Researcher: The target is a DUF4388 domain-containing protein from Gammaproteobacteria.

Target sequence: MSLESLPLPAIVAQLRKLCQEKHTGNFYLLVNNHLHGRIGIQNGEIVILASAGKHGLDALPSILSIQSGSVVFNESPVSGASPVPLPSTQELLARLDGNNPATTTATAESSAASPNRALSATAKTVLEQTLKEFIGPIASVLCTHHFRTATTLAAAIDALADEIPDPKAAARFHELARKRLD

Starting minibinder: SDEEEEAIRWFREMVESSLETASPEFRPLVIELRERFKQMSNREERRFLISLFFKIYAIFSSA

Here is the predicted structure of the unmutated complex.
């Protein structure tokens, strides 16, 4: 489930694993529905840091400021040499870990407030068609993903509304979805 | 801004890479997102579209 928002320590753990396993590719950071940064890895070594328009060690404070975000890793050749040498991968990972407060590993708290019922097949169809009116055919893919994790109608509606970029449109989706499922 | 220009560049690189390797189910979505991006002028809509692409990419990559 690569769309889940993770706390920074979990993001760093995934980065460490990719480095230990000697992957090559681009590790993208998504924060608040924006592409926040990119970490380039070559044969398990961090060779690129980019965030907030900054590069190298200058990008590190922006990455450290992440409270939670999503990770997307693309295995590909890494191009673009850093103009400034980076510290070793071990040092970079230590900086990403060592400046965090002592981590109590947060168990993901599920907030399943379910006032009514399980998400029926009819409700799924209505929600998919409704979301398509706002974001088009991509709605089908997002619905399939969210319906695997949402167990109630209310949770599904909330998750789908979060995929609509305009808050006014998200509110209209929420209203319309509830009306149609009445 | 430099942050925006980089995000657009990373998006374009990922779109081109994805068009070379995408499954039959993913490729039409990549094409649609590329075309929507070309038609957008609003900065916030473009930023959300880029994020949406990466989310869709992650779904198809995670099997």
């Amino acid at each position: 489930m690569s769309l889940e928002s993770l706390p920074l320590p979990a993001i760093v753990a995934q980065l460490r694993k990719l480095c230990q396993e000697k992957h090559t590719g681009n590790f993208y950071l998504l924060v608040n529905n924006h592409l926040h940064g990119r970490i380039g890895i070559q044969n398990g070594e961090i060779v690129i840091l980019a965030s907030a328009g900054k590069h190298g060690l200058d990008a590190l404070p922006s990455i450290l400021s992440i409270q939670s975000g999503s990770v997307v890793f693309n295995e590909s050749p890494v191009s673009g040499a850093s103009p400034v040498p980076l510290p070793s991968t071990q040092e970079l990972l230590a900086r990403l870990d060592g400046n965090n407060p002592a981590t109590t590993t947060a168990t993901a708290e599920s907030s399943a407030a379910s006032p009514n019922r399980a998400l029926s097949a009819t409700a799924k169809t209505v929600l998919e068609q409704t979301l398509k009116e706002f974001i088009g055919p991509i709605a089908s893919v997002l619905c399939t993903h969210h319906f695997r994790t949402a167990t109630t109608l209310a949770a599904a509606i909330d998750a789908l509304a979060d995929e609509i970029p305009d808050p006014k449109a998200a509110a209209r989706f929420h209203e319309l979805a509830r009306k149609r499922l009445d | 801004s430099d942050e925006e220009e980089e995000a657009i560049r990373w998006f374009r690189e990922m779109v081109e890479s994805s068009l070379e390797t995408a499954s039959p189910e993913f490729r039409p979505l990549v094409i649609e997102l590329r075309e929507r991006f070309k038609q957008m002028s609003n900065r916030e809509e473009r930023r959300f579209l880029i994020s949406l692409f990466f989310k869709i990419y992650a779904i198809f990559s995670s099997a």

Nothing here comes from an assay; all structures and effects on binding are a model's predictions.

The first mutant of the binder has tyrosine in place of Asp2, phenylalanine in place of Trp10 and glutamine in place of Leu29. How does it fare?

Modeller: Predicted affinity is far lower, and no reliable complex emerges. In the starting design, Trp10 on helix 1 lies against the target's Tyr28, Leu35, Gly37, Arg38 and Ala50, Leu29 on helix 2 meets its Val141, and Asp2 only grazes its Gly53. A smaller ring and a polar glutamine could both weaken packing. The starting design remains the current lead.

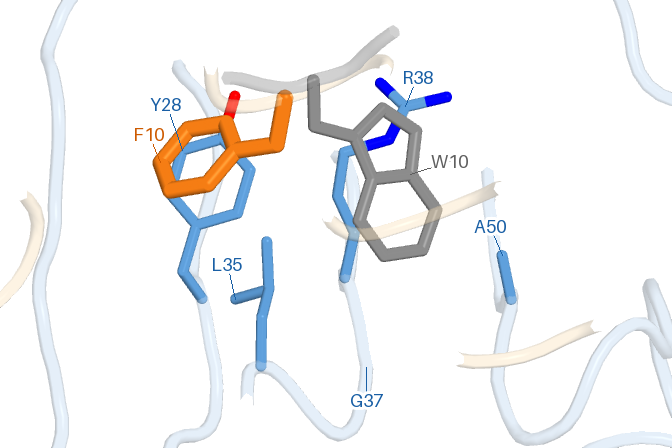
Phenylalanine in place of Trp10, overlaid on the earlier pose near the target's Tyr28, Leu35 and Arg38, with the old side chain gray, the new one orange and target residues blue. These views use one predicted model apiece and draw its polar contacts as dashes; the text follows the consensus of the predictions, so the two can differ.

Researcher: What about methionine in place of Glu6 and valine in place of Phe54?

Modeller: Computed binding goes down sharply, leaving the pose uncertain. Glu6 hydrogen-bonds to the target's His55, a role methionine suits poorly. Phe54, on helix 3, covers the target's Tyr28, Leu30, Leu35 and Val72, and valine is probably too short to span that hydrophobic patch.

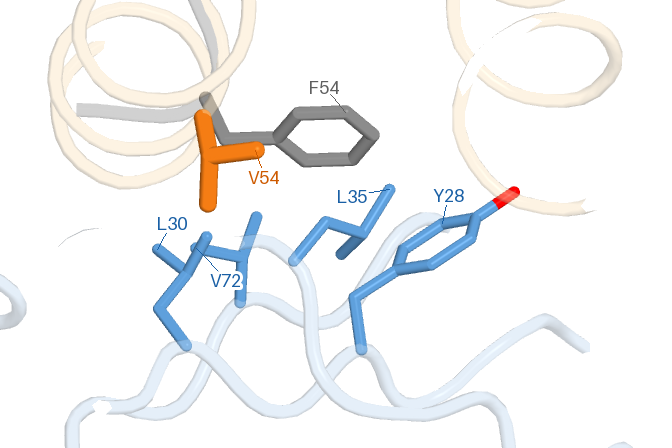
Valine in place of Phe54, overlaid on the earlier pose beside the target's Tyr28, Leu30, Leu35 and Val72.

Researcher: And lysine in place of Met14, glutamine in place of Lys55 and proline in place of Ile59?

Modeller: That ranks far worse, with no dependable binding mode. Met14 rests on the target's Tyr28 and Asn74. Lys55 touches its Leu3, hydrogen-bonds to its Asn33 and forms a salt bridge with its Glu163, which neutral glutamine cannot do. Ile59 sits against the target's Leu3, Val141 and His145, and proline there may distort helix 3.

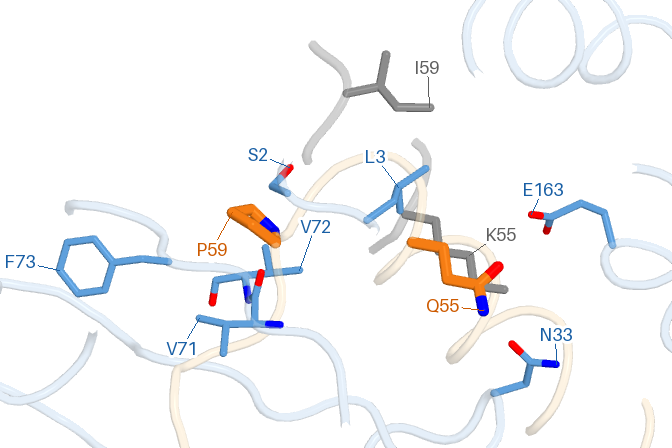
Glutamine and proline in place of Lys55 and Ile59, overlaid on the earlier pose near the target's Leu3, Asn33 and Glu163.

Researcher: Suppose we put tryptophan in place of Arg36 and tyrosine in place of Ile59.

Modeller: The predicted effect is negative. On helix 2, Arg36's hydrogen bond to the backbone of the target's Ile135 gives way to packing against Ile135 and Ile138. Tyr59 keeps the target's Val141 and His145 but trades Leu3 for Met1. The binder's Ile56 also loses the target's Val141 and Leu142, so the extra bulk may unseat helix 3.

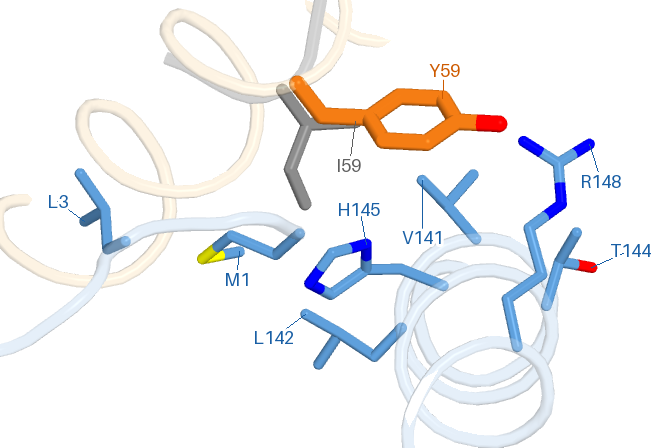
Tyrosine in place of Ile59, with the target's Met1, Leu3, Val141 and His145.

Researcher: What happens with alanine in place of Trp10, asparagine in place of Phe48 and threonine in place of Ile59?

Modeller: This is expected to be a far weaker binder, and its placement is unresolved. Phe48, on helix 3, normally leans on the target's Asn33 and Pro165. All three replacements shed nonpolar surface, which may be too much to lose together.

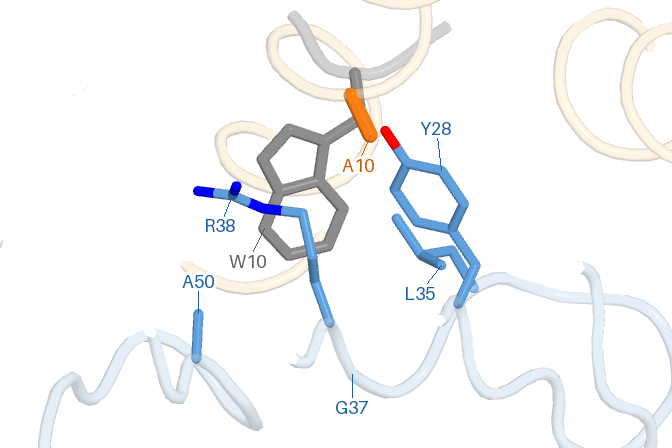
Alanine in place of Trp10, with the target's Tyr28, Leu35, Arg38 and Ala50.

Researcher: How about arginine in place of Glu3, methionine in place of Ala7 and lysine in place of Ser51?

Modeller: Predicted affinity is much lower, without a trustworthy pose. Glu3 meets the target's Ala52, Ala7 brushes its Leu35, and Ser51, on helix 3, hydrogen-bonds to its Asn33 backbone. Long side chains where alanine and serine already touch the target could cause crowding.

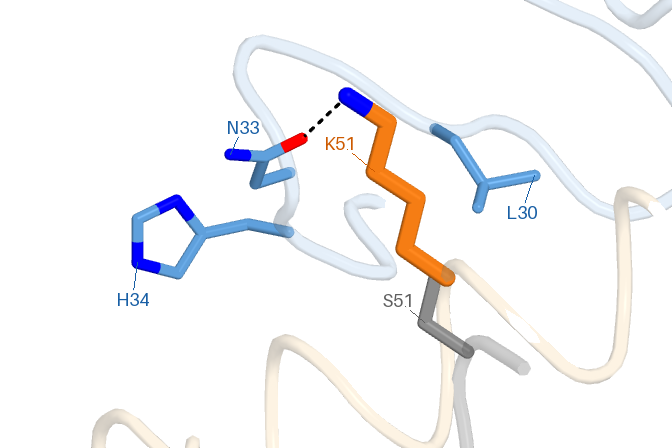
Lysine in place of Ser51, with the target's Leu30, Asn33 and His34.

Researcher: Take leucine in place of Trp10, with tyrosine in place of both Lys55 and Ala58.

Modeller: The predicted effect is strongly negative, and the binder finds no settled position. Tyrosine cannot replace Lys55's charge opposite the target's Glu163. Ala58 is already against the target's Val72, so a ring may not fit there. Leucine also offers less surface than Trp10.

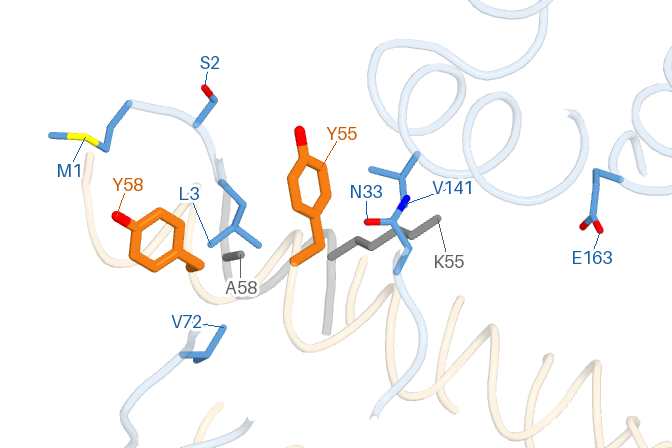
Tyrosines in place of Ala58 and Lys55, with the target's Leu3, Asn33, Val72 and Glu163.

Researcher: What do aspartate in place of Arg36 and alanine in place of Leu52 do?

Modeller: Computed binding goes down. Asp36 has no lasting target contact and cannot donate arginine's hydrogen bond. On helix 3, Leu52 lies against the target's Ile138 and Leu142, whereas alanine just skims Ile138. The binder's Ile56 loses Leu142 too, suggesting a looser hold on that hydrophobic surface.

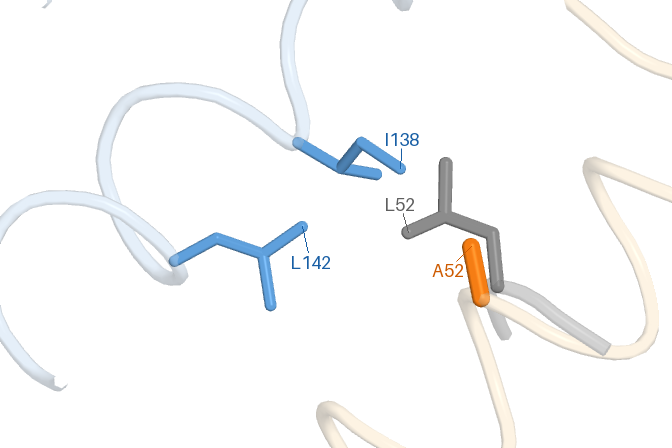
Alanine in place of Leu52, with the target's Ile138 and Leu142.

Researcher: And aspartate in place of Trp10, alanine in place of Met14 and serine in place of Glu32?

Modeller: The mutant ranks far worse and yields no credible complex. Trp10 and Met14 both cover the target's Tyr28, while Glu32, on helix 2, reaches its Pro137. Shortening all three may strip away too much packing, though no single change can be blamed.

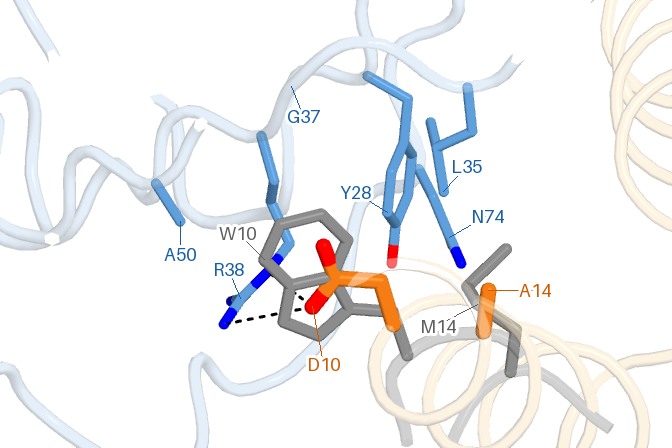
Aspartate and alanine in place of Trp10 and Met14, with the target's Tyr28, Arg38 and Asn74.

Researcher: What of methionine in place of Phe54, threonine in place of Tyr57 and tryptophan in place of Phe60?

Modeller: A much weaker binder is expected, with its docking in doubt. Tyr57 lies on the target's Val72 and Asn74 and hydrogen-bonds to the latter, while Phe60 meets its Val141. Flexible methionine may cover the target's hydrophobic patch less well than Phe54, but all three helix 3 rings change at once.

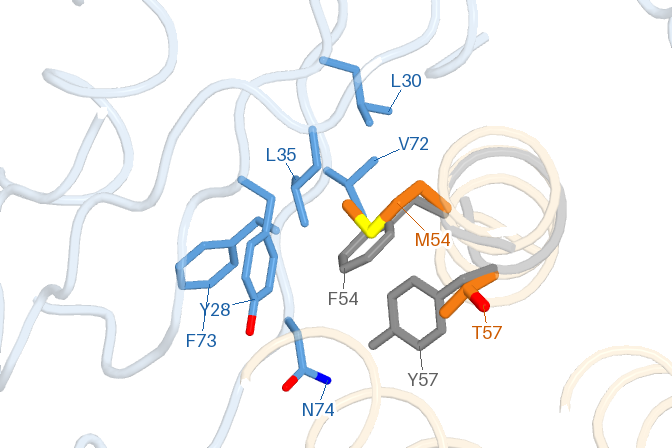
Methionine and threonine in place of Phe54 and Tyr57, overlaid on the earlier pose near the target's Tyr28, Val72 and Asn74.

Researcher: Consider asparagine in place of Phe48 and phenylalanine in place of Leu52.

Modeller: Predicted affinity is about the same, so the current lead stays. Neither new residue holds a target contact, the binder's Leu29 and Leu33 lose their packing, and its Lys55 loses the salt bridge. The contacts don't explain why this costs so little.

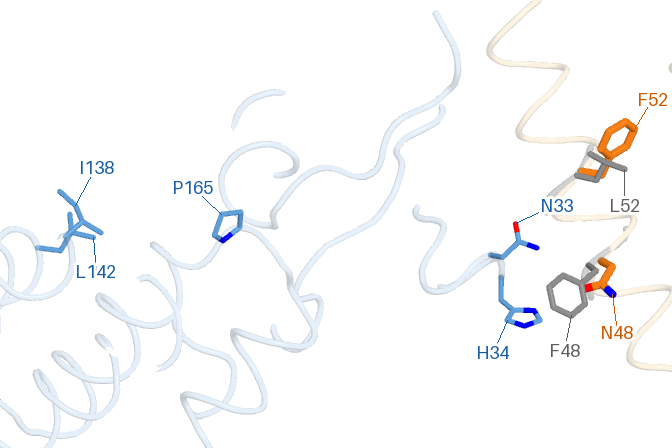
Asparagine and phenylalanine in place of Phe48 and Leu52, with the target's Asn33, Ile138, Leu142 and Pro165.

Researcher: How does it go with aspartate in place of Glu6, phenylalanine in place of Trp10 and methionine in place of Arg36?

Modeller: Computed binding drops a long way. Asp6 keeps the hydrogen bond to the target's His55 but not the packing, and Phe10 keeps most of tryptophan's neighbors. Met36 merely brushes the target's Ile135, without a hydrogen bond. The binder's Arg9 also comes close to the target's Arg38, so repulsion may contribute.

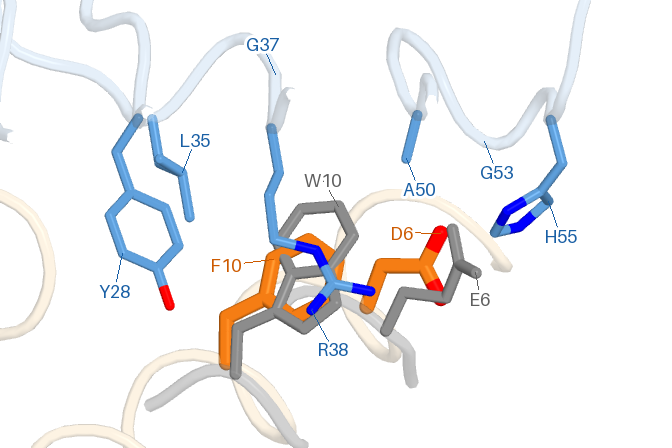
Phenylalanine and aspartate in place of Trp10 and Glu6, with the target's Tyr28, Arg38 and His55.

Researcher: What about glycine in place of Lys55 and tryptophan in place of Ile59?

Modeller: It ranks far worse, with no convincing pose. Glycine removes the side chain that links to the target's Asn33 and Glu163, and may loosen the helix. Tryptophan could be too large for Ile59's spot among the target's Leu3, Val141 and His145.

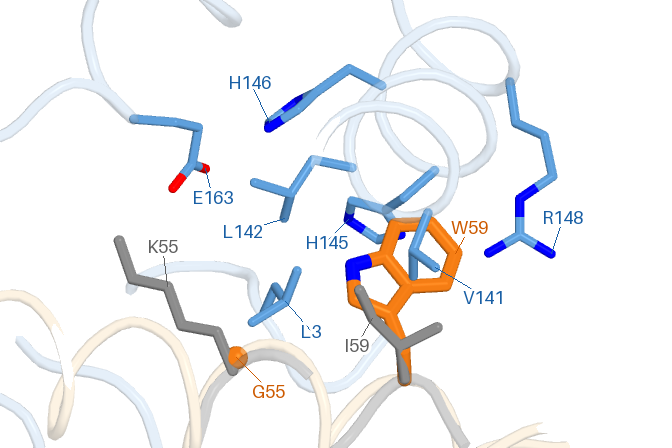
Tryptophan and glycine in place of Ile59 and Lys55, overlaid on the earlier pose near the target's Leu3, His145 and Glu163.

Researcher: And tyrosine in place of Trp10, glutamate in place of Lys55 and alanine in place of Phe60?

Modeller: Predicted affinity is far lower, and the arrangement is unreliable. Tyrosine keeps a ring at position 10, but Glu55 would face a like charge in the target's Glu163, and Ala60 probably falls short of its Val141.

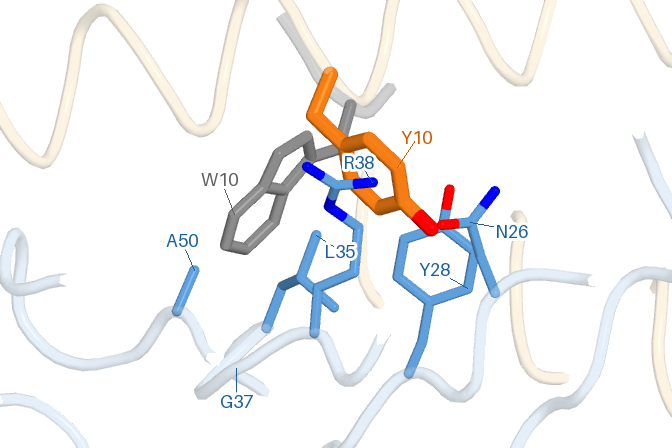
Tyrosine in place of Trp10, overlaid on the earlier pose beside the target's Tyr28, Leu35 and Arg38.

Researcher: What happens with arginine in place of Phe48 and leucine in place of Tyr57?

Modeller: Computed binding goes up sharply, and this becomes the current lead. Arg48 preserves phenylalanine's packing on the target's Asn33 and Pro165, while Leu57 gives up the hydrogen bond and only grazes the target's Val72 and Asn74. The binder's Leu29, Glu32 and Met40 gain contacts with the target's Pro137, Ile138 and Pro165 respectively, though some packing is lost elsewhere. Arginine's charge may suit the acidic stretch around Pro165, but neither change is isolated.

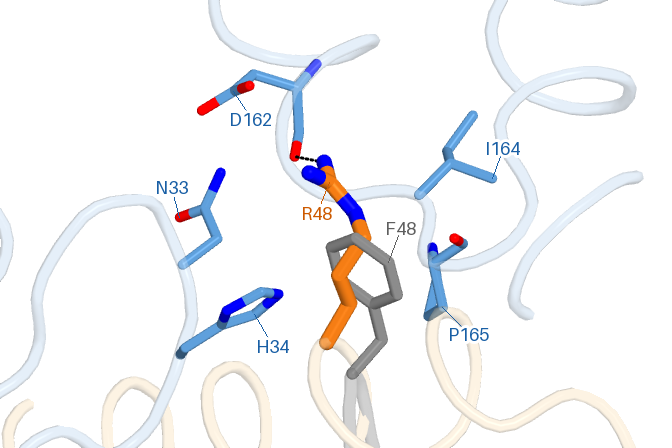
Arginine in place of Phe48, with the target's Asn33, Asp162 and Pro165.

Researcher: On that lead, what about histidine in place of Ser17, glycine in place of Ser51 and lysine in place of Ser61?

Modeller: The predicted effect is positive, and all three carry forward. Ser17 has no persistent target contact and Ser61 hardly reaches the target's Asn74, whereas His17 and Lys61 both hydrogen-bond to it, plausibly thanks to their length. Gly51 swaps serine's packing on the target's Asn33 and His34 for light contact with Leu30, Asn33 and Leu35. The binder's Leu57 now settles on the target's Val72.

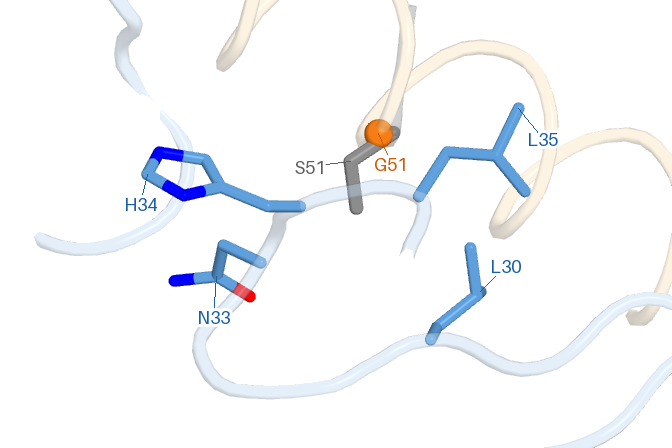
Glycine in place of Ser51, with the target's Leu30, Asn33, His34 and Leu35.

Researcher: And aspartate in place of both Trp10 and Glu13, with proline in place of Glu45?

Modeller: This is expected to be a stronger binder, and it becomes the current lead. Asp10 gives up tryptophan's packing on the target's Gly37, Arg38 and Ala50, but meets Tyr28 and Leu35 and forms a salt bridge with Arg38. Pro45, early in helix 3, keeps touching the target's Asp166 without glutamate's like charge. Asp13 loses a faint contact with the target's Ser79. Better charge matching may explain the gain. Asp10 also appeared in a far worse mutant, so its surroundings seem to matter.

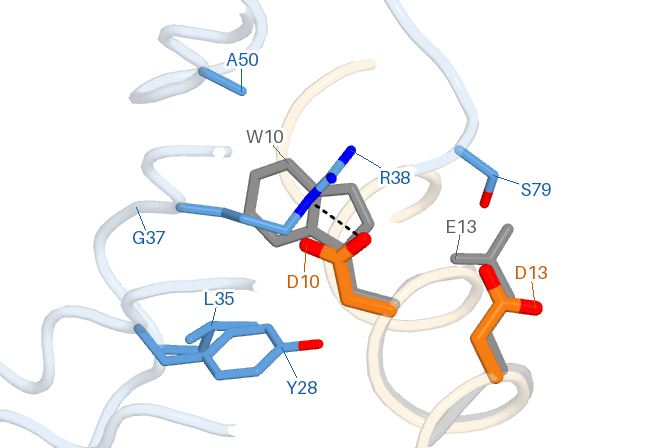
Aspartates in place of Trp10 and Glu13, with the target's Tyr28, Leu35, Arg38 and Ser79.

Researcher: What about tyrosine in place of Leu29, asparagine in place of Arg36 and serine in place of Arg47?

Modeller: That ranks far worse, with no secure pose, and the current lead stands. There, Leu29 fits against the target's Pro137 and Ile138, Arg36 hydrogen-bonds to its Phe134 and Ile135 backbone, and Arg47 hydrogen-bonds to its His34. The shorter polar replacements may not reach, and tyrosine could crowd the fit.

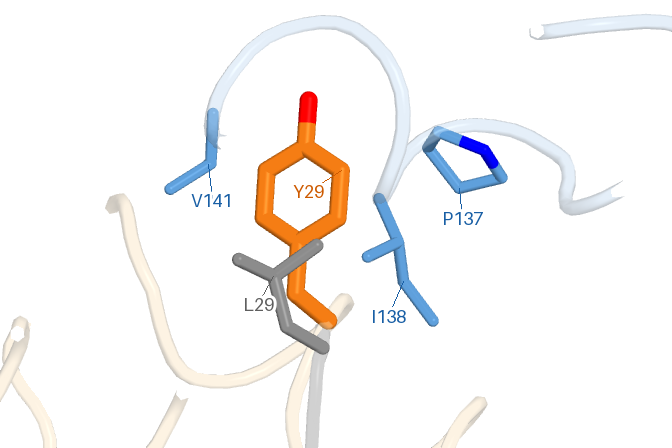
Tyrosine in place of Leu29, overlaid on the earlier pose near the target's Pro137, Ile138 and Val141.

Researcher: Which design is best overall?

Modeller: The one with Asp10, Asp13, His17, Pro45, Arg48, Gly51, Leu57 and Lys61. It ranks far better than the start, with a confidently predicted interface.

Final sequence: SDEEEEAIRDFRDMVEHSLETASPEFRPLVIELRERFKQMSNREPRRRLIGLFFKILAIFKSA

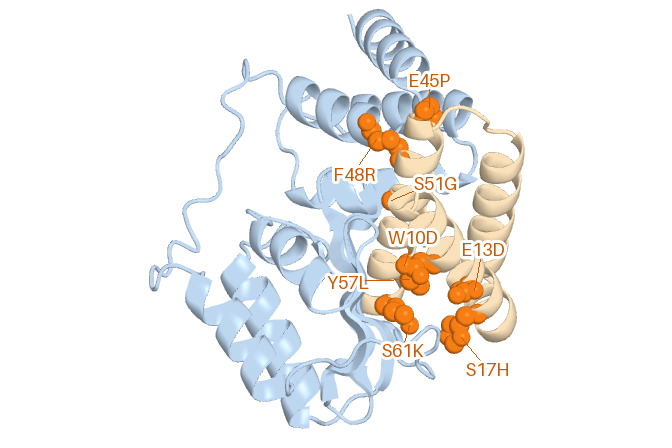
The final complex, with the target pale blue, the binder pale orange and side chains that differ from the start as orange spheres.

Researcher: So what does this target want from a binder?

Modeller: The predictions favor a hydrophobic center, although the changes came in groups, so individual roles are inferred. The binder's Phe54 covers the target's Tyr28, Leu30 and Leu35, while its Leu29, Leu33, Leu52, Ile56, Ile59 and Phe60 line the target's helical surface from Pro137 to His145.

Around that, they favor matched charges: Asp10 opposite the target's Arg38, Lys55 opposite its Glu163, and Arg48, which in the final complex reaches its Asp162. Long hydrogen-bond donors suit binder position 36 for the target's Phe134 and Ile135 backbone, 47 for its His34, and 17 and 61 for its Asn74.

They favor keeping binder positions 51 and 58 small, and avoiding an acid at 45, proline or large rings at 59, and the loss of Arg36, Phe54 or Lys55.